# Minibinder substitutions against a Mut7-C RNase domain protein

The target was a bacterial Mut7-C RNase domain-containing protein.

Target sequence: MTGMAAASAVRLIVDGNLGRLARWLRALGCDAAIHEGRADRHMLRRAFLENRIAVTKSRSLAARPFRGRLILITADRWDEQLAEAAAALELSFDDRAILGRCLDCNETLSEVKKIAVEGLVPAYIFETQAAFRSCGRCGRIFWAGSHAEKMLRVMRSRIPSRLP

Starting binder: MNKEEVRYEIGKLKRDFFEYADERYKAKNYDLDELGQFTKNIAGELMILEMLSDSPEVDEDFEKFYKQMDEVYQLFKKLR

Co-folded model of the target and the binder:
């Protein structure tokens, strides 16, 4: 059995120019910090100090000596970038880890009681959904819904097959 | 998602938001915390649509809706 990487165990620091990719990696369950500013030696230093894999489009940064791990993204389309990153990370798709992190804040989401979200989401969502989660940092409420299913379809279609 | 699919979903979120806002306006309920939380949750769904979109043509649709939600917030702030 090969050592497949569960997304929840993966810690990344992602180039600021790859923000959409970072959000998709968060949707998969990865701890994906976004480096603000230029992809430079400070990004690599932070990657080393925080024990994160660096993810960047910068060829010049990829050419620098670095003791940690760096993934160079070569594709221009976000969906191809996601496939490229997932393959390099050998990610396994895990339905339970999916949408487990706030897409804005990178914080792990917590379950909230349905009564606590009454009046804060559209009434039909409140009436039809049984489970809600929230971000402790920004307060956003997440639920399984039409958009979550579309995100799952994208992730399943773009993530390479798991190793056997 | 193509531009037609994205615009359709934006339209649904607009109906959700403006029905909420209209109900509160008619009831003279200008609670900024409640409006702010509802708006935040709608904006969260809009961010997901932005992540799903394959069409830059709809970027203006997103920007317009974010601006409309801010205008409602500012209106409630004046009326409270």
């Amino acid at each position: 059995m090969t050592g497949m990487a569960a997304a929840s165990a993966v810690r990344l620091i992602v180039d600021g120019n790859l923000g959409r990719l970072a959000r998709w990696l968060r949707a998969l369950g990865c701890d994906a910090a976004i480096h603000e500013g230029r992809a430079d030696r400070h990004m690599l230093r932070r990657a080393f100090l925080e024990n994160r894999i660096a993810v960047t489009k910068s060829r010049s940064l990829a050419a620098r000596p670095f003791r940690g791990r760096l993934i160079l993204i070569t594709a221009d389309r976000w969906d191809e970038q996601l496939a490229e990153a997932a393959a390099a990370l050998e990610l396994s798709f895990d339905d339970r880890a999916i949408l487990g992190r706030c897409l804005d804040c990178n914080e792990t989401l917590s379950e909230v009681k349905k009564i606590a979200v009454e009046g804060l989401v559209p009434a039909y969502i409140f009436e039809t959904q049984a489970a809600f989660r929230s971000c402790g940092r920004c307060g956003r409420i997440f639920w399984a819904g039409s958009h979550a299913e579309k995100m799952l379809r994208v992730m399943r279609s773009r993530i390479p097959s798991r190793l056997p | 998602m193509n531009k037609e699919e994205v615009r359709y979903e934006i339209g649904k979120l607009k109906r959700d938001f403006f029905e909420y806002a209209d109900e509160r306006y008619k009831a003279k309920n200008y609670d900024l915390d409640e409006l702010g939380q509802f708006t935040k949750n709608i904006a969260g769904e809009l961010m997901i649509l932005e992540m799903l979109s394959d069409s830059p043509e709809v970027d203006e649709d997103f920007e317009k809706f974010y601006k409309q939600m801010d205008e409602v917030y500012q209106l409630f702030k004046k009326l409270r």

All structures and binding effects described here were computed, not measured.

## K40A and S53N

Together, K40A and S53N gave a predicted gain in affinity. In the binder's second helix, Ala40 lost the lysine's hydrogen bond to the target's Cys138 backbone and most of its contact with Arg140. Binder loop residue Asn53 kept a backbone hydrogen bond to target Arg20, and Ile42 gained packing against target Pro122. These contacts did not clearly explain the gain. The variant became the parent.

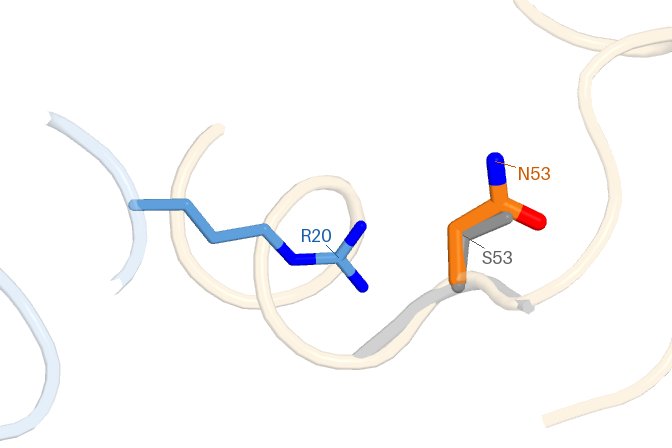
S53N beside target Arg20, with the old side chain in gray, the new one in orange and target residues in blue. Throughout, dashed lines are the polar contacts of just the one model drawn; the text follows the consensus of the predictions, so the two can differ.

## F38M and E50R

Predicted affinity was far lower with F38M and E50R. Binder Phe38 had rested on target Leu120, Val121 and Pro122, and the backbone of Glu50 had bonded to target Arg20. Neither replacement made a stable contact, and the binder sat differently, possibly because it had lost an aromatic anchor. The parent was kept.

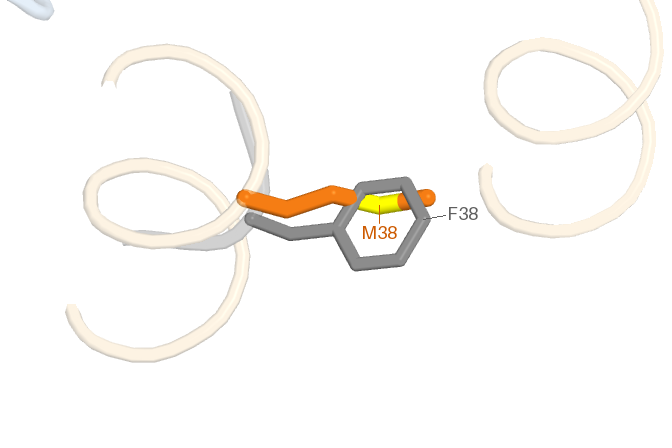
F38M, with the parent superimposed on the new pose and no target residue near enough to draw.

## D16V, F38M and N41V

The combination of D16V, F38M and N41V was predicted to impair binding and was dropped. In the binder's first helix, Val16 kept contact with target Pro122 but lost Tyr124, while Met38 only grazed target Leu120. Binder Val41 packed against target Val121, Ile141 and Trp143, but its nonpolar side chain could not replace the asparagine's hydrogen bonds to the Leu120 and Ile141 backbone.

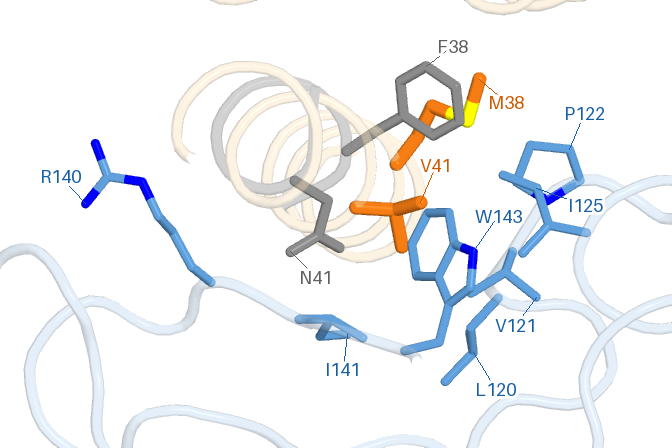
N41V and F38M among target Leu120, Val121, Pro122, Ile141 and Trp143.

## E45Y and D54M

E45Y with D54M produced a predicted loss, so the parent stood. Binder Tyr45 lay against target His147 and Met151, giving up the glutamate's hydrogen bond to His147 and packing on Trp143. In the binder's loop, Asp54 had formed a salt bridge with target Arg77 and a hydrogen bond to Trp78, whereas Met54 touched target Arg20 and Arg23. The binding orientation changed, and the new packing apparently did not compensate for the lost polar bonds.

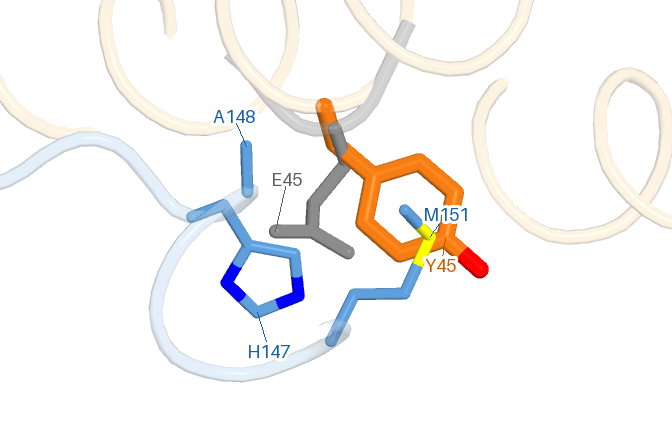
E45Y near target His147, Ala148 and Met151, with the parent superimposed on the new pose.

## E9N, D16M and I48W

The variant carrying E9N, D16M and I48W was expected to reduce affinity sharply and was discarded. In the parent, Glu9 and Asp16 had hydrogen-bonded to target His147 and Tyr124, respectively, and Ile48 had sat among target Leu103, His147 and Met151. Tryptophan may have been too bulky there, but the complex could not be modelled reliably.

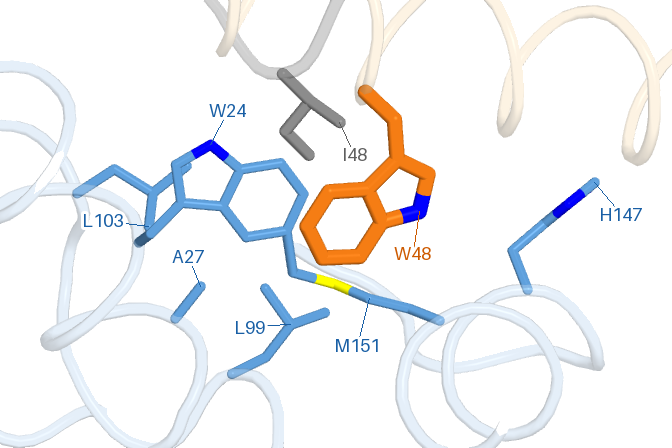
I48W with target Trp24, Leu99, Leu103, His147 and Met151.

## A40K and I48M

The variant carrying A40K and I48M was expected to enhance affinity and became the parent. Restoring binder Lys40 recovered the hydrogen bond to the target's Cys138 backbone and the packing on Arg140. Binder Met48 kept the isoleucine's partners and also reached target Phe142, suggesting that a longer, flexible side chain suited this largely hydrophobic pocket. The two contributions could not be separated.

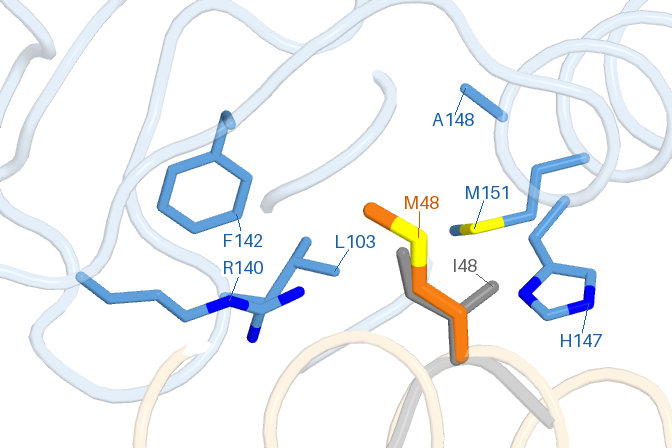
I48M with target Leu103, Phe142, His147 and Met151.

## D16S and L52Q

D16S and L52Q brought a large predicted loss and were not retained. Binder Ser16 no longer held target Pro122 or Tyr124. At the end of the second helix, Leu52 had nestled against target Trp24, Lys150 and Met151, whereas Gln52 made only a backbone hydrogen bond to target Arg20 in a rearranged complex. A polar amide was probably a poor match for the leucine's site.

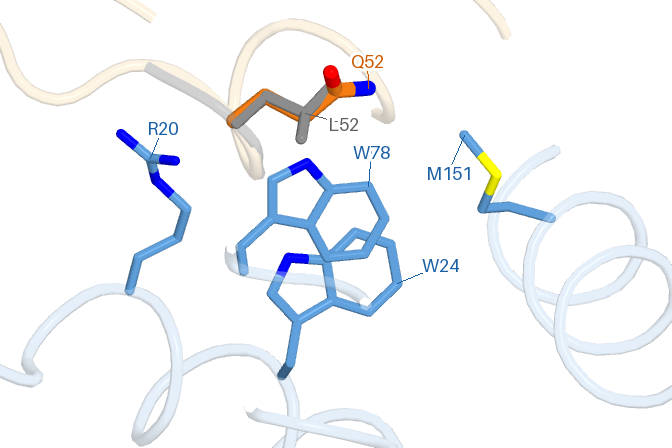
L52Q near target Arg20, Trp24, Trp78 and Met151, with the parent overlaid on the new pose.

## E9M and L52F

Predicted affinity fell steeply with E9M and L52F, leaving the parent in place. Binder Met9 lost the hydrogen bond to target His147. Phe52 kept the leucine's partners, but binder Met48 and Met51 both lost contact with target Met151, although Met48 gained target Leu99. The missing bond, crowding by the larger ring, or both may have been responsible.

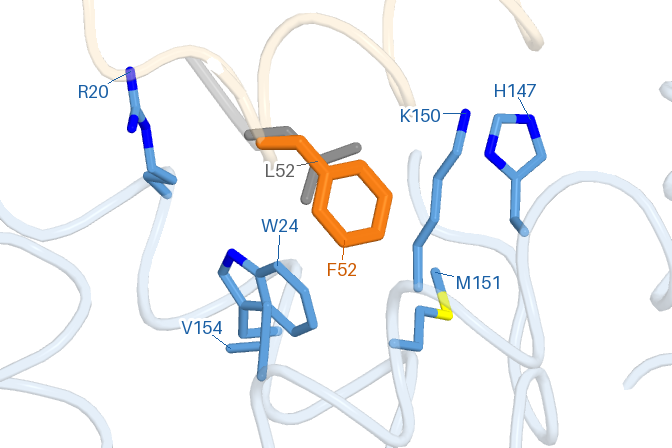
L52F with target Trp24, Lys150, Met151 and Val154.

## E9A, L49A and M51A

E9A, L49A and M51A were predicted to impair binding severely and were set aside. Binder Glu9 and Leu49 had both contacted target His147, while Met51 had lain against target Arg23, Trp24, Leu103 and Met151. No dependable bound structure emerged, plausibly because the short alanines removed too much contact surface.

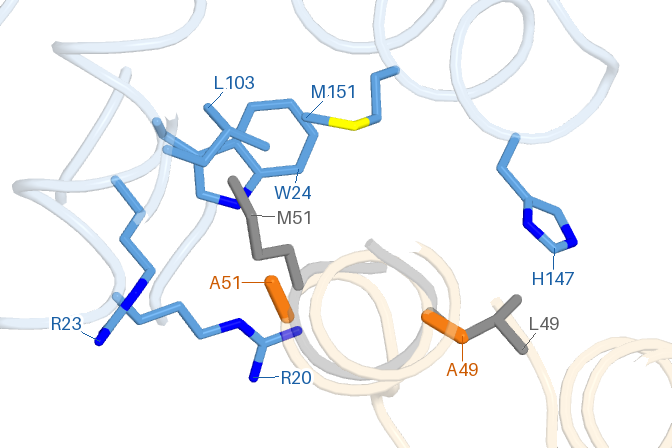
M51A and L49A overlaid on the parent's pose, near target Arg23, Trp24, Leu103, His147 and Met151.

## M47H and L52E

Pairing M47H with L52E made predicted affinity much lower, and the parent was kept. Binder Met47 had packed against target Arg23, Leu103 and Asp104. The variant's placement was too uncertain to assign contacts, but burying a charge in place of Leu52, beside target Trp24 and Met151, would probably be costly.

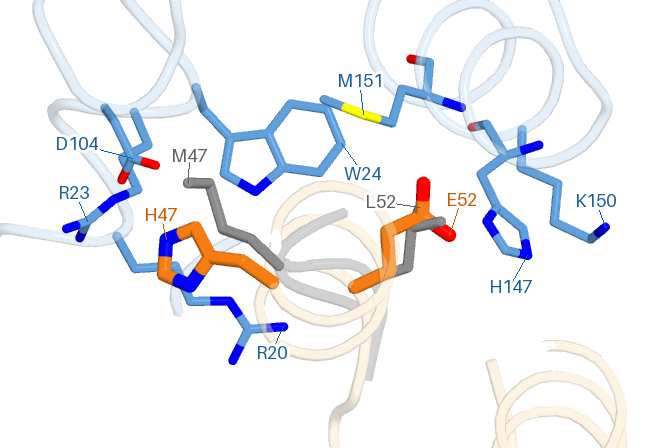
L52E and M47H overlaid on the parent's pose, near target Arg23, Trp24, Asp104, Lys150 and Met151.

## Q37D and L52W

A large predicted loss followed Q37D and L52W, and neither was carried forward. Binder Gln37 had touched target Leu120 and hydrogen-bonded to the Gly139 backbone. Aspartate may have been too short for that role, and tryptophan too large for binder position 52, but no reliable model of the complex was available to check either idea.

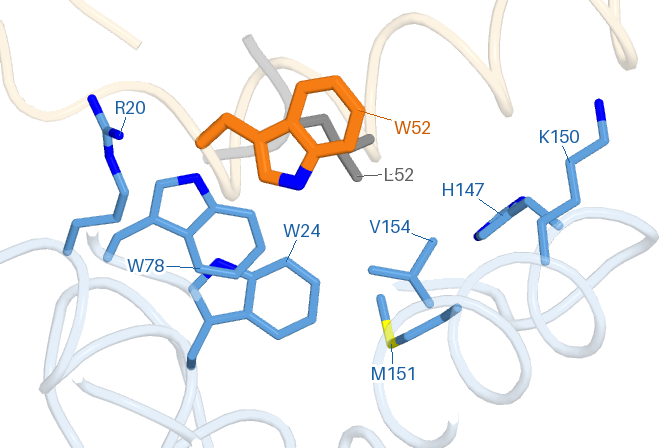
L52W with target Trp24, Trp78, Lys150, Met151 and Val154.

## D16E, F38A and M51Q

D16E, F38A and M51Q were expected to reduce affinity greatly and were rejected. They lengthened the binder's acidic side chain beside target Tyr124, removed the ring facing target Leu120 to Pro122, and put a polar group where Met51 had met target Trp24 and Leu103. The binder could not be placed with confidence, perhaps because two hydrophobic anchors were altered at once.

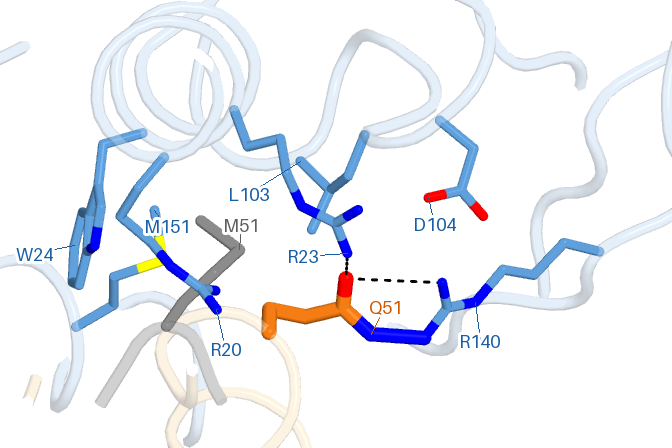
M51Q with target Arg20, Arg23, Trp24, Leu103 and Met151.

## E34K, A43G and M47I

E34K, A43G and M47I, all in the binder's second helix, were predicted to improve binding, and this variant became the parent. Lys34 made a new contact with target Leu120, Gly43 lightly brushed target Arg140, and Ile47 kept the methionine's partners. Elsewhere, binder Met48 reached target Ala148 and Glu50 formed a salt bridge with target Arg23. These additions may have outweighed the loss of binder Lys40's packing and Gly44's backbone hydrogen bond, both with target Arg140. No single substitution could be credited.

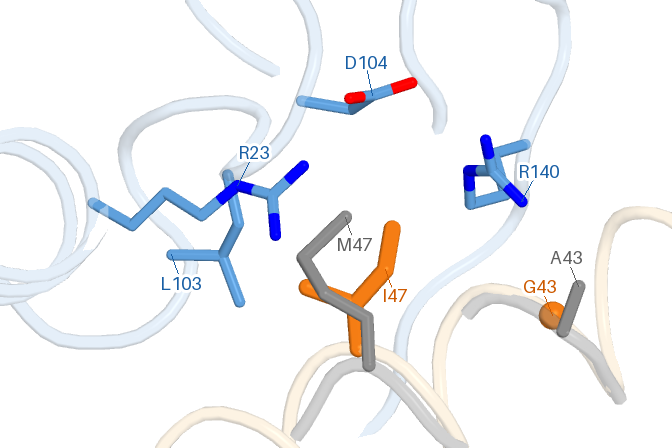
M47I and A43G with target Arg23, Leu103, Asp104 and Arg140.

## D16L, F38P and K40P

With D16L, F38P and K40P, predicted affinity was far lower, so the parent remained. Binder Leu16 extended its packing from target Pro122 to Tyr124 and Ile125. However, Pro38 lost the phenylalanine's contacts, Pro40 lost hydrogen bonds to target Cys138 and Arg140, and binder Gln37 and Asn41 lost theirs to target Gly139 and Ile141. Proline lacks a backbone amide hydrogen, so the pair likely distorted the second helix.

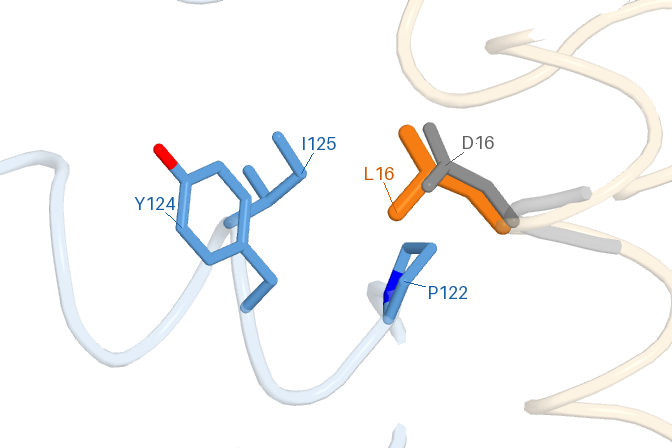
D16L with target Pro122, Tyr124 and Ile125.

## E9K, L13I and K40A

E9K, L13I and K40A led to a large predicted loss and were not adopted. Binder Lys9 only skimmed target Ser146 and His147, without the glutamate's hydrogen bond, and Ile13 lost a marginal contact with the same histidine. Binder Ala40 kept its backbone bond to target Arg140 but lost the bond to Cys138. Since K40A had earlier been part of a predicted gain, the charge reversal at position 9 was a likelier cause, though it was never tested alone.

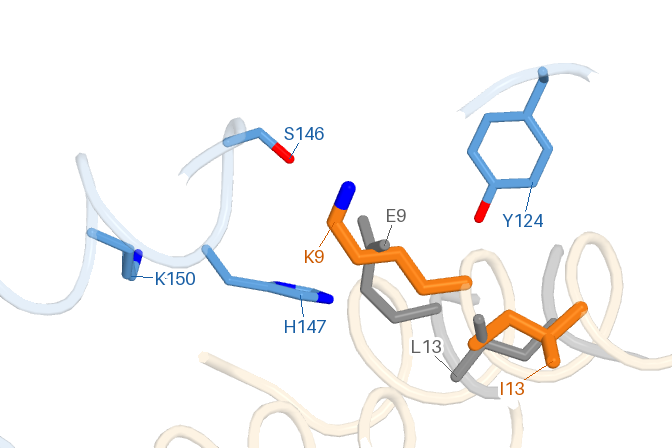
E9K and L13I with target Tyr124, Ser146, His147 and Lys150.

## The resulting design

The best design carried E34K, A43G, M47I, I48M and S53N. Its predicted affinity was far higher than that of the starting binder, and its interface was modelled with confidence.

Final binder: MNKEEVRYEIGKLKRDFFEYADERYKAKNYDLDKLGQFTKNIGGELIMLEMLNDSPEVDEDFEKFYKQMDEVYQLFKKLR

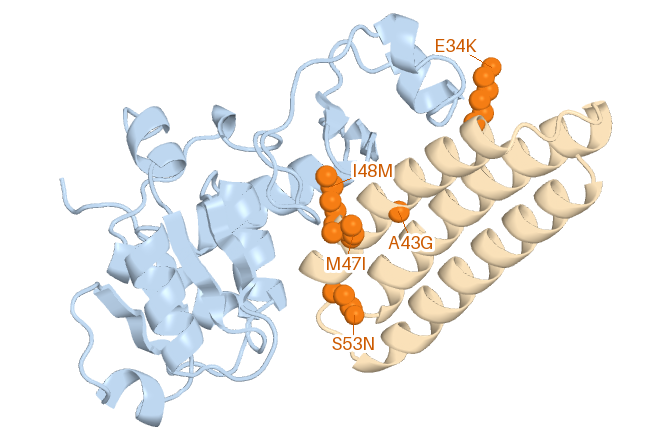
The final complex, with the target in pale blue, the binder in pale orange and side chains that differ from the start as orange spheres.

The predictions favored a second helix presenting hydrophobic side chains to two target patches. At one, binder Phe38 laid its ring against target Leu120, Val121 and Pro122. At the other, the medium-sized Ile47, Met48, Met51 and Leu52 of the binder covered the surface around target Trp24, Leu103, Phe142 and Met151.

Around these anchors, the predictions favored polar partners: binder Gln37, Lys40 and Asn41 for the target's backbone, Glu9 and Glu45 for target His147, and Glu50 and Asp54 for target Arg23 and Arg77, respectively.

Although substitutions were only tested in combination, the predictions argued against replacing binder Glu9, Asp16, Phe38 or Met51, against polar or aromatic residues at position 52, against tryptophan at position 48, and against prolines within the second helix.